The binder covers a helical face and a neighboring loop of its target, a DUF4160 domain-containing protein from Cytophagales. This surface mixes exposed nonpolar side chains with charged ones, while the loop offers backbone groups for hydrogen bonding. The binder is a nanobody, numbered sequentially along its chain. All structures and outcomes here are computed, and none was measured.

Target sequence: MFSSFDGIRIYIYPRDHNPPHFHVYYAEYEALIDIRTLEIIAGNLPGKQAKRVQKWAILLQDELLNEFIRLQQP

Starting nanobody: EVQLVESGGGLVQAGGSLRLSCAASGFTISTYAVTWYRQAPGKEREWVAAITGNGVTFYADSVKGRFTISRDNSKNTVYLQMNSLKPEDTAVYYCNVLASFGPYDAERYWGQGTQVTVSS

This is the structural model for those sequences.
Amino acid sequence: MFSSFDGIRIYIYPRDHNPPHFHVYYAEYEALIDIRTLEIIAGNLPGKQAKRVQKWAILLQDELLNEFIRLQQP
Amino acid sequence: EVQLVESGGGLVQAGGSLRLSCAASGFTISTYAVTWYRQAPGKEREWVAAITGNGVTFYADSVKGRFTISRDNSKNTVYLQMNSLKPEDTAVYYCNVLASFGPYDAERYWGQGTQVTVSS
């Protein structure tokens, strides 16, 4: 788990592929967010949680990308 | 050559307005999240505003209601409209993106900054 806040759980997985992204879990919702665009590229979140995650991710883009790249290494 | 160039800064009286531009060259900015930061002398860099690739906007509490971030994809440019300026808005303003031109080659690009000075 990369981070957790406000009932939202953020995961970055090894052996995951383009584009660089992170996984978001909130209650029954799951979404993938592109690290560079900060857009939802798969799944879905309620609007409030989507905005909360996007605002958080703006401040952590470098850390998210660095962890994504690190975890793709064998 | 990948560059971001900020412009539109200057000296303005309190209550005035300025529009900052963040113009991209060497890549297409329209799909990237773009962030504005500012730094006053002797202070840490402060996050100001951001816009996602799909146009969702966010603001720091200190500027909400006064500043508006927008993008014009036809000009490869992001704007920061600053209204009701206060002396505490005095800073160098920077835009930046996290961009990539290979599958895992991402790099944060910063502009040179543009000075905003608000006098009372």
């Amino acid at each position: 788990m990369f981070s957790s806040f406000d009932g939202i759980r953020i995961y970055i997985y090894p052996r995951d592929h383009n584009p660089p992204h992170f996984h978001v879990y909130y209650a029954e919702y799951e979404a993938l967010i592109d690290i560079r665009t900060l857009e939802i590229i798969a799944g879905n979140l309620p609007g409030k949680q989507a905005k909360r995650v996007q605002k958080w991710a703006i401040l952590l883009q470098d850390e998210l990308l660095n962890e994504f790249i690190r975890l793709q290494q064998p | 050559e990948v560059q971001l160039v900020e412009s539109g800064g200057g000296l303005v009286q309190a209550g005035g307005s300025l529009r900052l531009s963040c113009a991209a060259s060497g890549f297409t900015i329209s799909t990237y999240a773009v962030t504005w930061y500012r730094q006053a002398p002797g202070k840490e860099r402060e996050w100001v505003a951001a816009i996602t690739g799909n146009g969702v906007t966010f603001y720091a509490d200190s500027v909400k209601g006064r500043f508006t971030i927008s993008r014009d994809n036809s000009k490869n440019t992001v704007y920061l409209q600053m209204n009701s300026l206060k002396p505490e808005d005095t800073a160098v303003y920077y835009c930046n993106v996290l961009a990539s031109f290979g599958p895992y080659d991402a790099e944060r690009y910063w502009g040179q900054g543009t000075q905003v000075t608000v006098s009372s």

At the start, CDR1 and CDR2 meet the target's Arg36 to Glu39 loop. The binder's Trp47, Ala50 and Phe58 gather around target Ile58, and CDR3 reaches target Gln61, Asp62, Leu65 and Phe68. Each mutant alters the binder and is compared with the best design so far, from which it is made.

## Mutant 1: Y104H

Is Y104H a help, a hindrance, or neither for binding the target? A predicted hindrance. Tyr104 in CDR3 rests against target Phe68, and with histidine the binder cannot be placed reliably. The smaller, more polar ring may be a poorer partner for phenylalanine. Tyrosine stays.

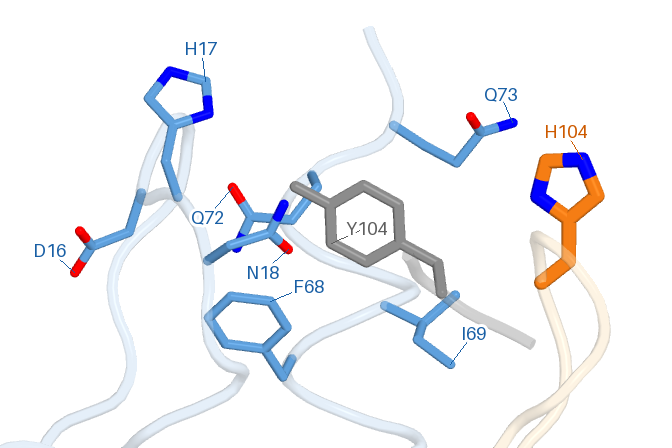
Y104H overlaid on the earlier pose near target Phe68 and Gln72, with the old side chain gray, the new one orange and target residues blue. These views use one predicted model apiece and draw its polar contacts as dashes; only those that persist from model to model count as bonds in the text.

## Mutant 2: S30G

How would you describe the impact of S30G on binding? Positive, the prediction suggests. Neither serine nor glycine at this CDR1 position keeps steady contact with the target, so contacts do not explain the gain. Glycine may let the loop bend more favorably. S30G is carried forward.

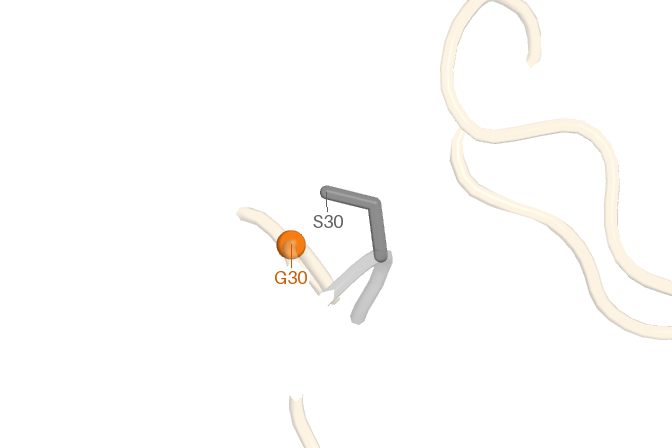
S30G, with no target residue close enough to be drawn.

## Mutant 3: A33L

Up, down, or flat: where does A33L send predicted binding? Up. Ala33 in CDR1 lies against target Thr37 and Leu38, as does leucine, whose larger nonpolar side chain probably fills the space better. The gain comes despite the loss of backbone hydrogen bonds to target Arg36 and Thr37. A33L is kept.

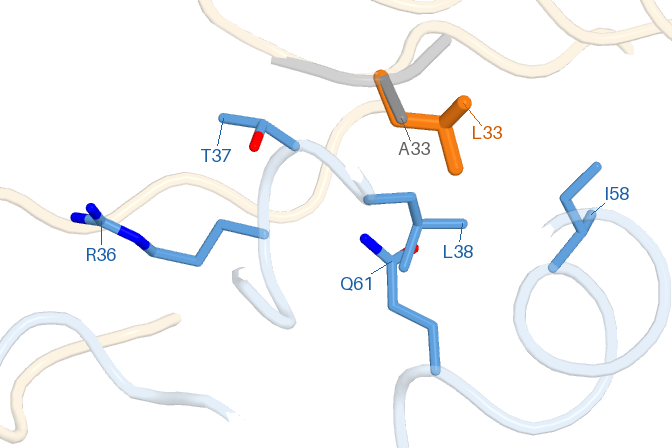
A33L beside target Arg36, Thr37, Leu38 and Ile58.

## Mutant 4: Y32F+R108K

Does Y32F+R108K strengthen the binder's hold on the target? No, predicted binding gets much weaker. The binder's Tyr32 has no steady contact at this stage, but its Arg108 forms a hydrogen bond to target Gln61 and a salt bridge with Asp62. Shorter lysine may fail to serve both partners, although the mutant's pose is uncertain and either substitution could be responsible. Both are dropped.

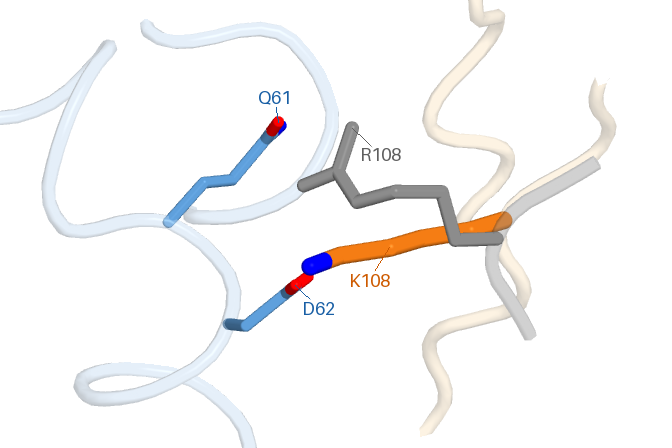
R108K overlaid on the earlier pose beside target Gln61 and Asp62.

## Mutant 5: G53D+L98R

What is your verdict on G53D+L98R: help, hindrance, or neither? A large hindrance, as modelled. The binder's Gly53 grazes target Glu39, and its Leu98 sits against target Gln61 and Leu65. Aspartate might repel the glutamate, while arginine would bring charge to a largely nonpolar contact. No dependable pose emerges to support either idea, and the pair is discarded.

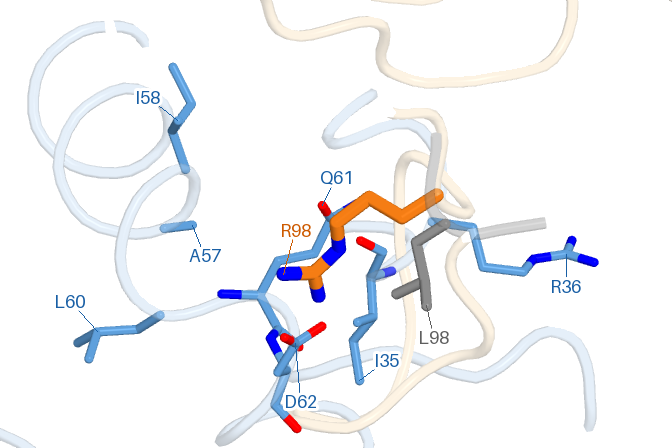
L98R overlaid on the earlier pose near target Arg36, Ile58 and Gln61.

## Mutant 6: Y59W+R108N

What impact does Y59W+R108N have on binding? A negative one, by prediction. Binder position 59 only brushes target Lys55 with either ring. In CDR3, Asn108 hydrogen bonds to target Asp62 but gives up arginine's salt bridge and its bond to Gln61. That loss is a plausible cause, though it is not tested alone. Neither substitution is kept.

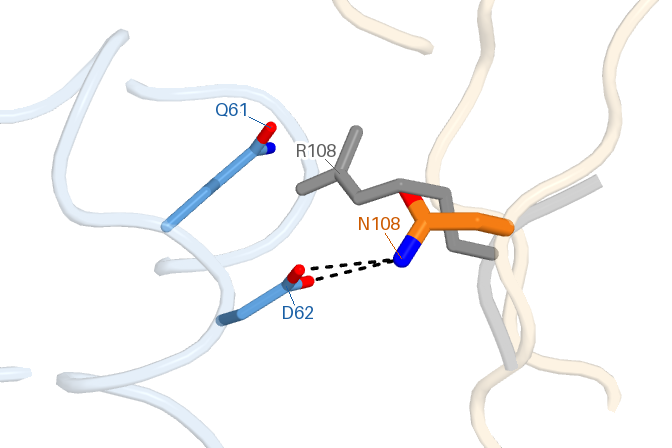
R108N beside target Gln61 and Asp62.

## Mutant 7: L33F+T35N

Does binding go up, go down, or stay flat with L33F+T35N? Sharply down, in the computation. The binder's Leu33 nestles against target Thr37 and Leu38, while its Thr35 just reaches target Ile58. Phenylalanine may be too bulky, or asparagine too polar, but the mutant has no trustworthy pose to tell which. Leucine and threonine remain.

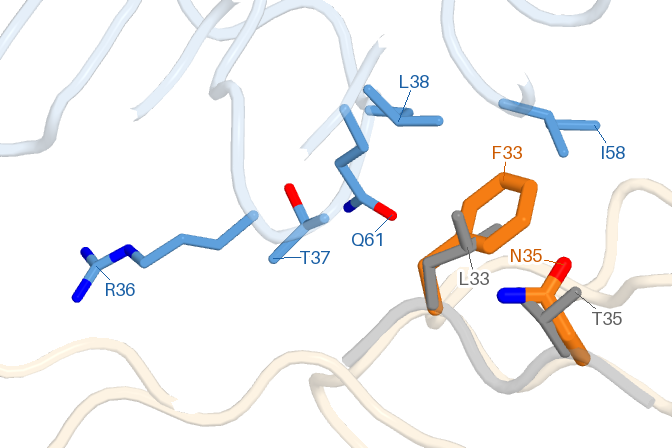
L33F+T35N near target Thr37, Leu38 and Ile58.

## Mutant 8: L33S

Does L33S tighten the binder's grip? No, the modelled grip is far weaker. The binder's Ser33 hydrogen bonds to the target's Arg36 backbone and to Gln61, and binder Gly53 regains its backbone bond to target Thr37. However, leucine's packing against target Thr37 and Leu38 disappears. Nonpolar bulk seems worth more here than added hydrogen bonds, which must compete with water. Leu33 stays.

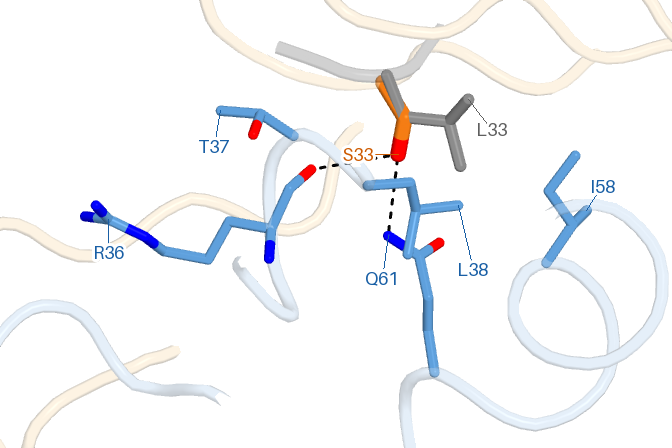
L33S among target Arg36, Thr37, Leu38 and Gln61.

## Mutant 9: T31Q

Would you call T31Q a help, a hindrance, or neither? Neither, really, as predicted. Threonine and glutamine at this CDR1 position both merely skim target Thr37, so the longer side chain apparently finds nothing more to hold. The best design so far keeps Thr31.

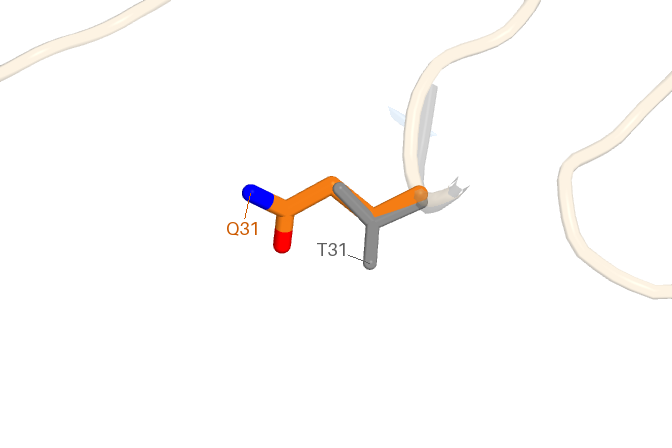
T31Q, with no target residue near enough to be shown.

## Mutant 10: L33I+Y104R

How would you rate the effect of L33I+Y104R on binding? It is expected to be negative. The binder's Ile33 still meets target Thr37 and Leu38, and its Arg104 lies against target Gln72, as Tyr104 now does. Elsewhere, binder Trp47 loses its packing against target Lys55 and Ile58, and binder Asn54 its backbone bond to target Glu39. Either substitution might unsettle these other contacts, and both are left behind.

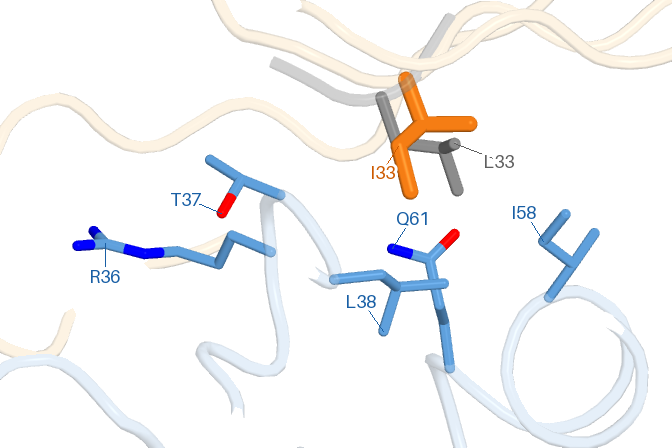
L33I beside target Thr37, Leu38 and Ile58.

## Mutant 11: T52S

Answer with up, down, or flat: how does T52S affect computed binding? Down. Thr52 in CDR2 lightly touches target Thr37, and serine makes similarly faint contact with Thr37 and Glu39. These contacts do not explain the decline, though threonine's methyl group may help shape the loop. Thr52 is retained.

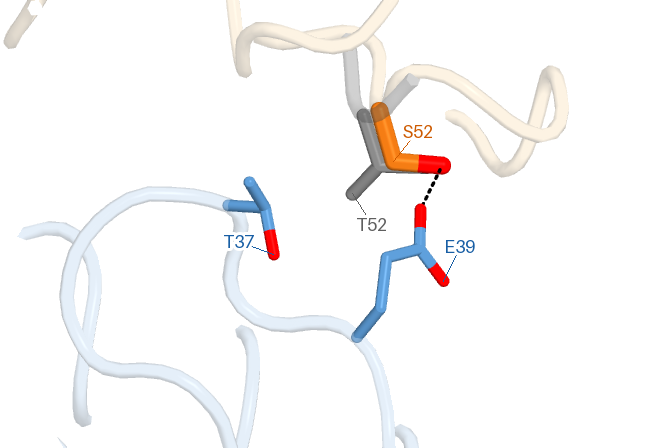
T52S near target Thr37 and Glu39.

## Mutant 12: N54Y+F101L

Does N54Y+F101L make the binder hold on more firmly? Yes, predicted binding strengthens. Tyr54 in CDR2 keeps asparagine's packing and backbone hydrogen bond with target Glu39, while binder position 101 has no steady contact before or after.

The gains lie elsewhere: binder Tyr32 meets target Arg36, binder Leu33 reaches target Ile58, and binder Gly53 bonds to the backbone of target Thr37. The loops may be seating better, though neither substitution can take sole credit. Both are carried forward.

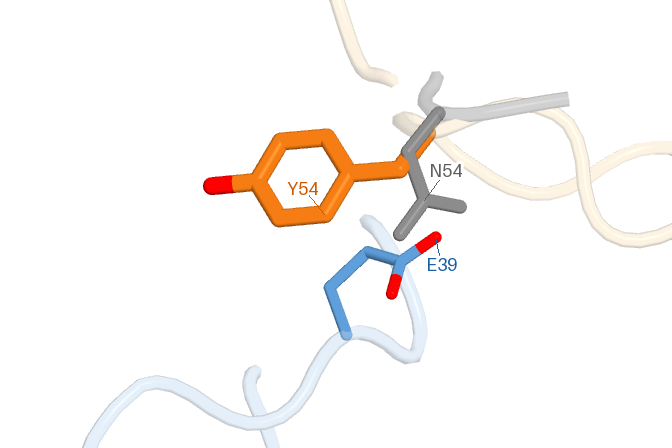
N54Y beside target Glu39.

## Mutant 13: V56K

Does V56K help binding, hinder it, or do neither? It greatly hinders modelled binding. Val56 in CDR2 leans on target Lys51. Lysine keeps that contact and adds packing and a hydrogen bond with target Gln54, but the pose shifts, and CDR1 loses contacts with target Arg36 and Ile58. A long, positive side chain beside another lysine may push the binder out of place. Valine stays.

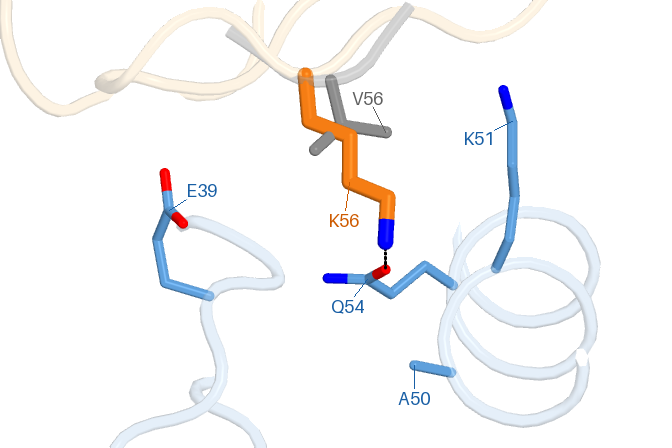
V56K near target Lys51 and Gln54.

## Mutant 14: G53P+L98N

How would you sum up the effect of G53P+L98N? Strongly negative, in the prediction. The binder's Pro53 touches target Thr37 and Glu39 but lacks glycine's backbone hydrogen bonds to them, as might be expected of a rigid residue with no amide hydrogen. Binder Asn98 gains a hydrogen bond to target Asp62 but loses leucine's contact with Leu65.

New backbone bonds from CDR2 to target Lys51 and Lys55 appear, while CDR1 loses contacts with target Arg36 and Ile58. The two effects cannot be separated, and neither substitution is kept.

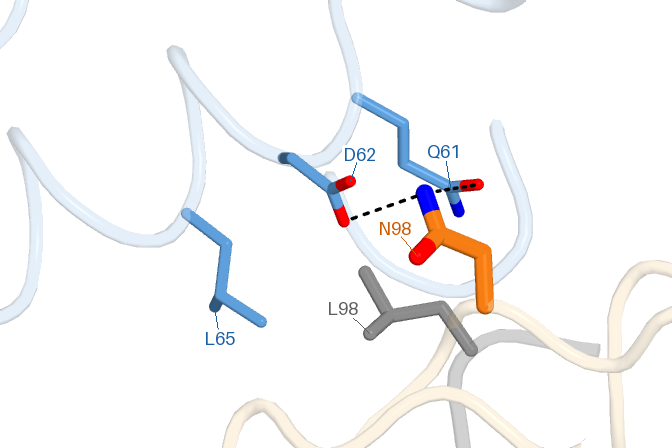
L98N beside target Gln61, Asp62 and Leu65.

## Mutant 15: G53P+F58R

Is predicted binding up, down, or flat with G53P+F58R? Far down. The binder's Phe58 spreads over target Lys51, Gln54, Lys55 and Ile58, where arginine could be repelled by the lysines. Proline may also disrupt the backbone bonds of binder Gly53. The mutant cannot be positioned with confidence, so both explanations are tentative. It is set aside.

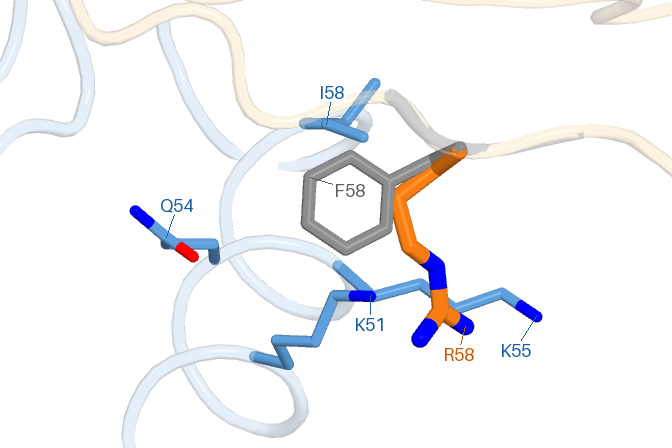
F58R overlaid on the earlier pose near target Lys51, Lys55 and Ile58.

## Mutant 16: Y32N+V56E

Does Y32N+V56E give a stronger hold? No, the computed hold is much weaker. Binder Tyr32 rests on target Arg36 and binder Val56 on target Lys51, and replacing them leaves no reliable pose. Glutamate might attract that lysine, but target Glu39 is also close, and asparagine lacks tyrosine's broad packing surface. Both substitutions are dropped.

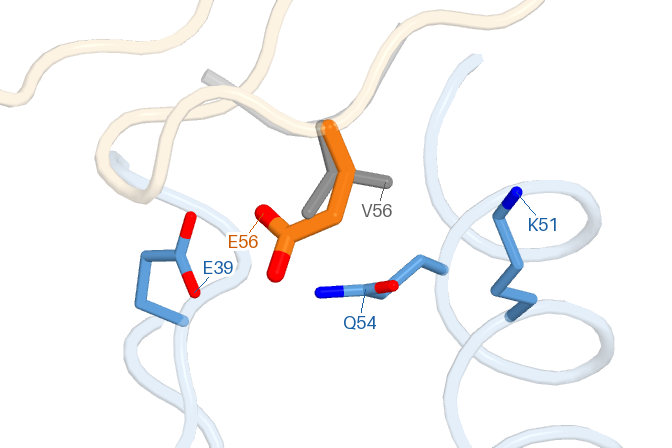
V56E overlaid on the earlier pose near target Glu39, Lys51 and Gln54.

## Mutant 17: G102D+A106D

Help, hindrance, or neither: what do you make of G102D+A106D? A major predicted hindrance. In CDR3, Gly102 has no steady contact and Ala106 only grazes target Leu65. The mutant's placement is uncertain, but aspartate may be costly beside that leucine, or losing glycine may strain the loop. The best design so far is unchanged.

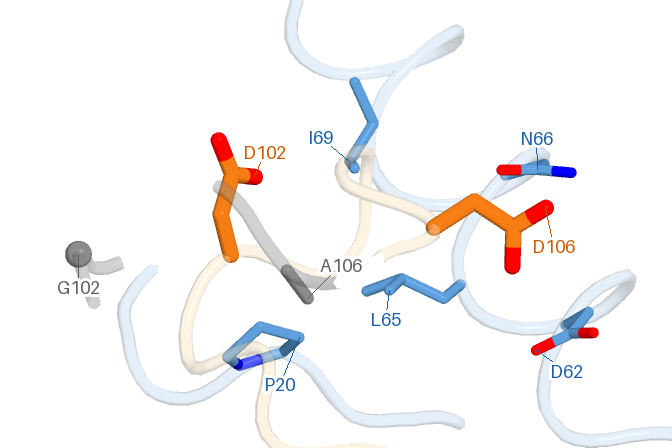
G102D+A106D overlaid on the earlier pose near target Asp62, Leu65 and Ile69.

## Mutant 18: G53P+F58Q

What effect would you expect from G53P+F58Q? A strongly negative one, as modelled. Binder Gly53's backbone bonds and binder Phe58's packing along the target helix are both at stake, and no convincing pose results. Glutamine is neutral, so charge repulsion cannot explain this decline. Proline is common to the Pro53 mutants, making it a suspect, but it is never tested alone. The pair is rejected.

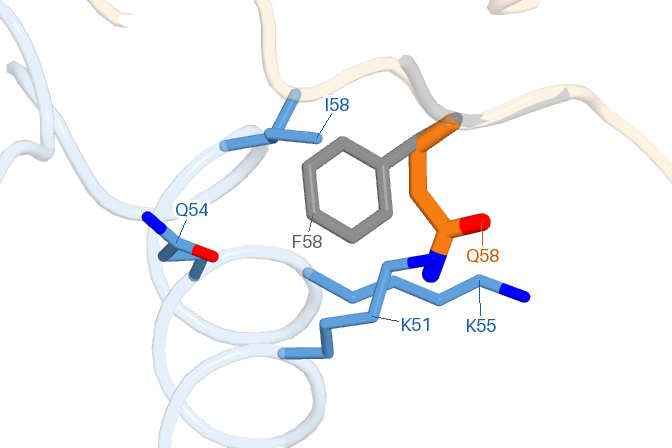
F58Q overlaid on the earlier pose near target Gln54, Lys55 and Ile58.

## Mutant 19: F58L+D105T

Up, down, or flat: what does F58L+D105T do to predicted binding? Up, by a wide margin. The binder's Leu58 keeps contact with target Lys55 and Ile58, trading Lys51 and Gln54 for nonpolar Leu59. In CDR3, Asp105 has no steady partner, whereas Thr105 settles against target Pro20, Phe68 and Ile69.

Binder Thr52 also reaches target Ile58, and binder Val56 moves from target Lys51 to Gln54 and Lys55. Better nonpolar packing at both sites is a likely reason for the gain, though each substitution's share is unknown. Both are kept.

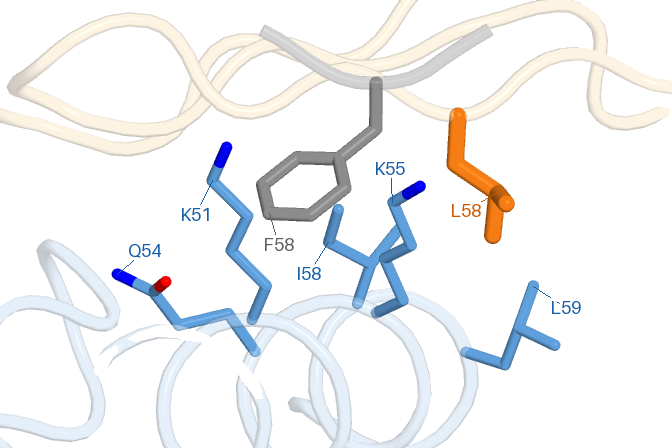
F58L beside target Lys55, Ile58 and Leu59.

## The resulting design

The best design overall carries S30G+A33L+N54Y+F58L+F101L+D105T. It is predicted to bind far better than the starting nanobody, and its interface is modelled with confidence.

Final sequence: EVQLVESGGGLVQAGGSLRLSCAASGFTIGTYLVTWYRQAPGKEREWVAAITGYGVTLYADSVKGRFTISRDNSKNTVYLQMNSLKPEDTAVYYCNVLASLGPYTAERYWGQGTQVTVSS

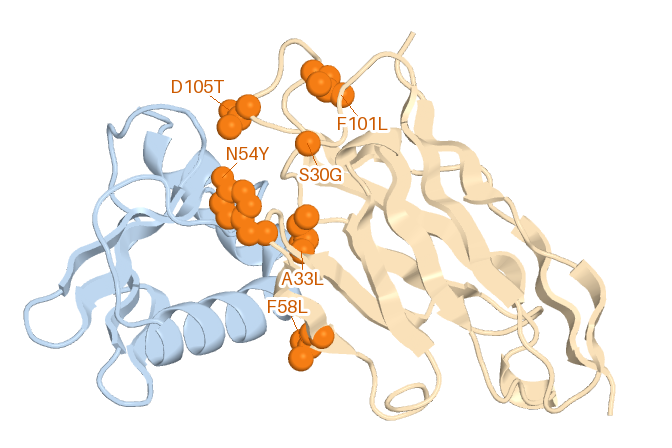
The whole final complex, with the target pale blue, the binder pale orange and side chains that differ from the start as orange spheres.

## What this target wants

Along the target's Arg36 to Glu39 loop, the predictions favor backbone hydrogen bonds from binder positions 33, 53 and 54, supported by packing. Leucine suits position 33 better than alanine or serine, and threonine suits 52 better than serine. The favored design has glycine at 30 and 53 and tyrosine at 32 and 54.

On the helical face, they favor uncharged, largely nonpolar side chains: binder Trp47 and Leu58 over target Ile58 and Leu59, binder Val56 by target Gln54 and Lys55, binder Leu98 on target Leu65, and binder Thr105 against target Phe68 and Ile69. Binder Arg108 supplies a matched charge at target Asp62.

The predictions argue against serine at binder position 33 and lysine at 56, even though both add hydrogen bonds. With less certainty, since these substitutions come in pairs, they also discourage proline at 53, an aromatic ring at 33, polar or charged residues at 58 and 98, added aspartates in CDR3, and replacing Arg108.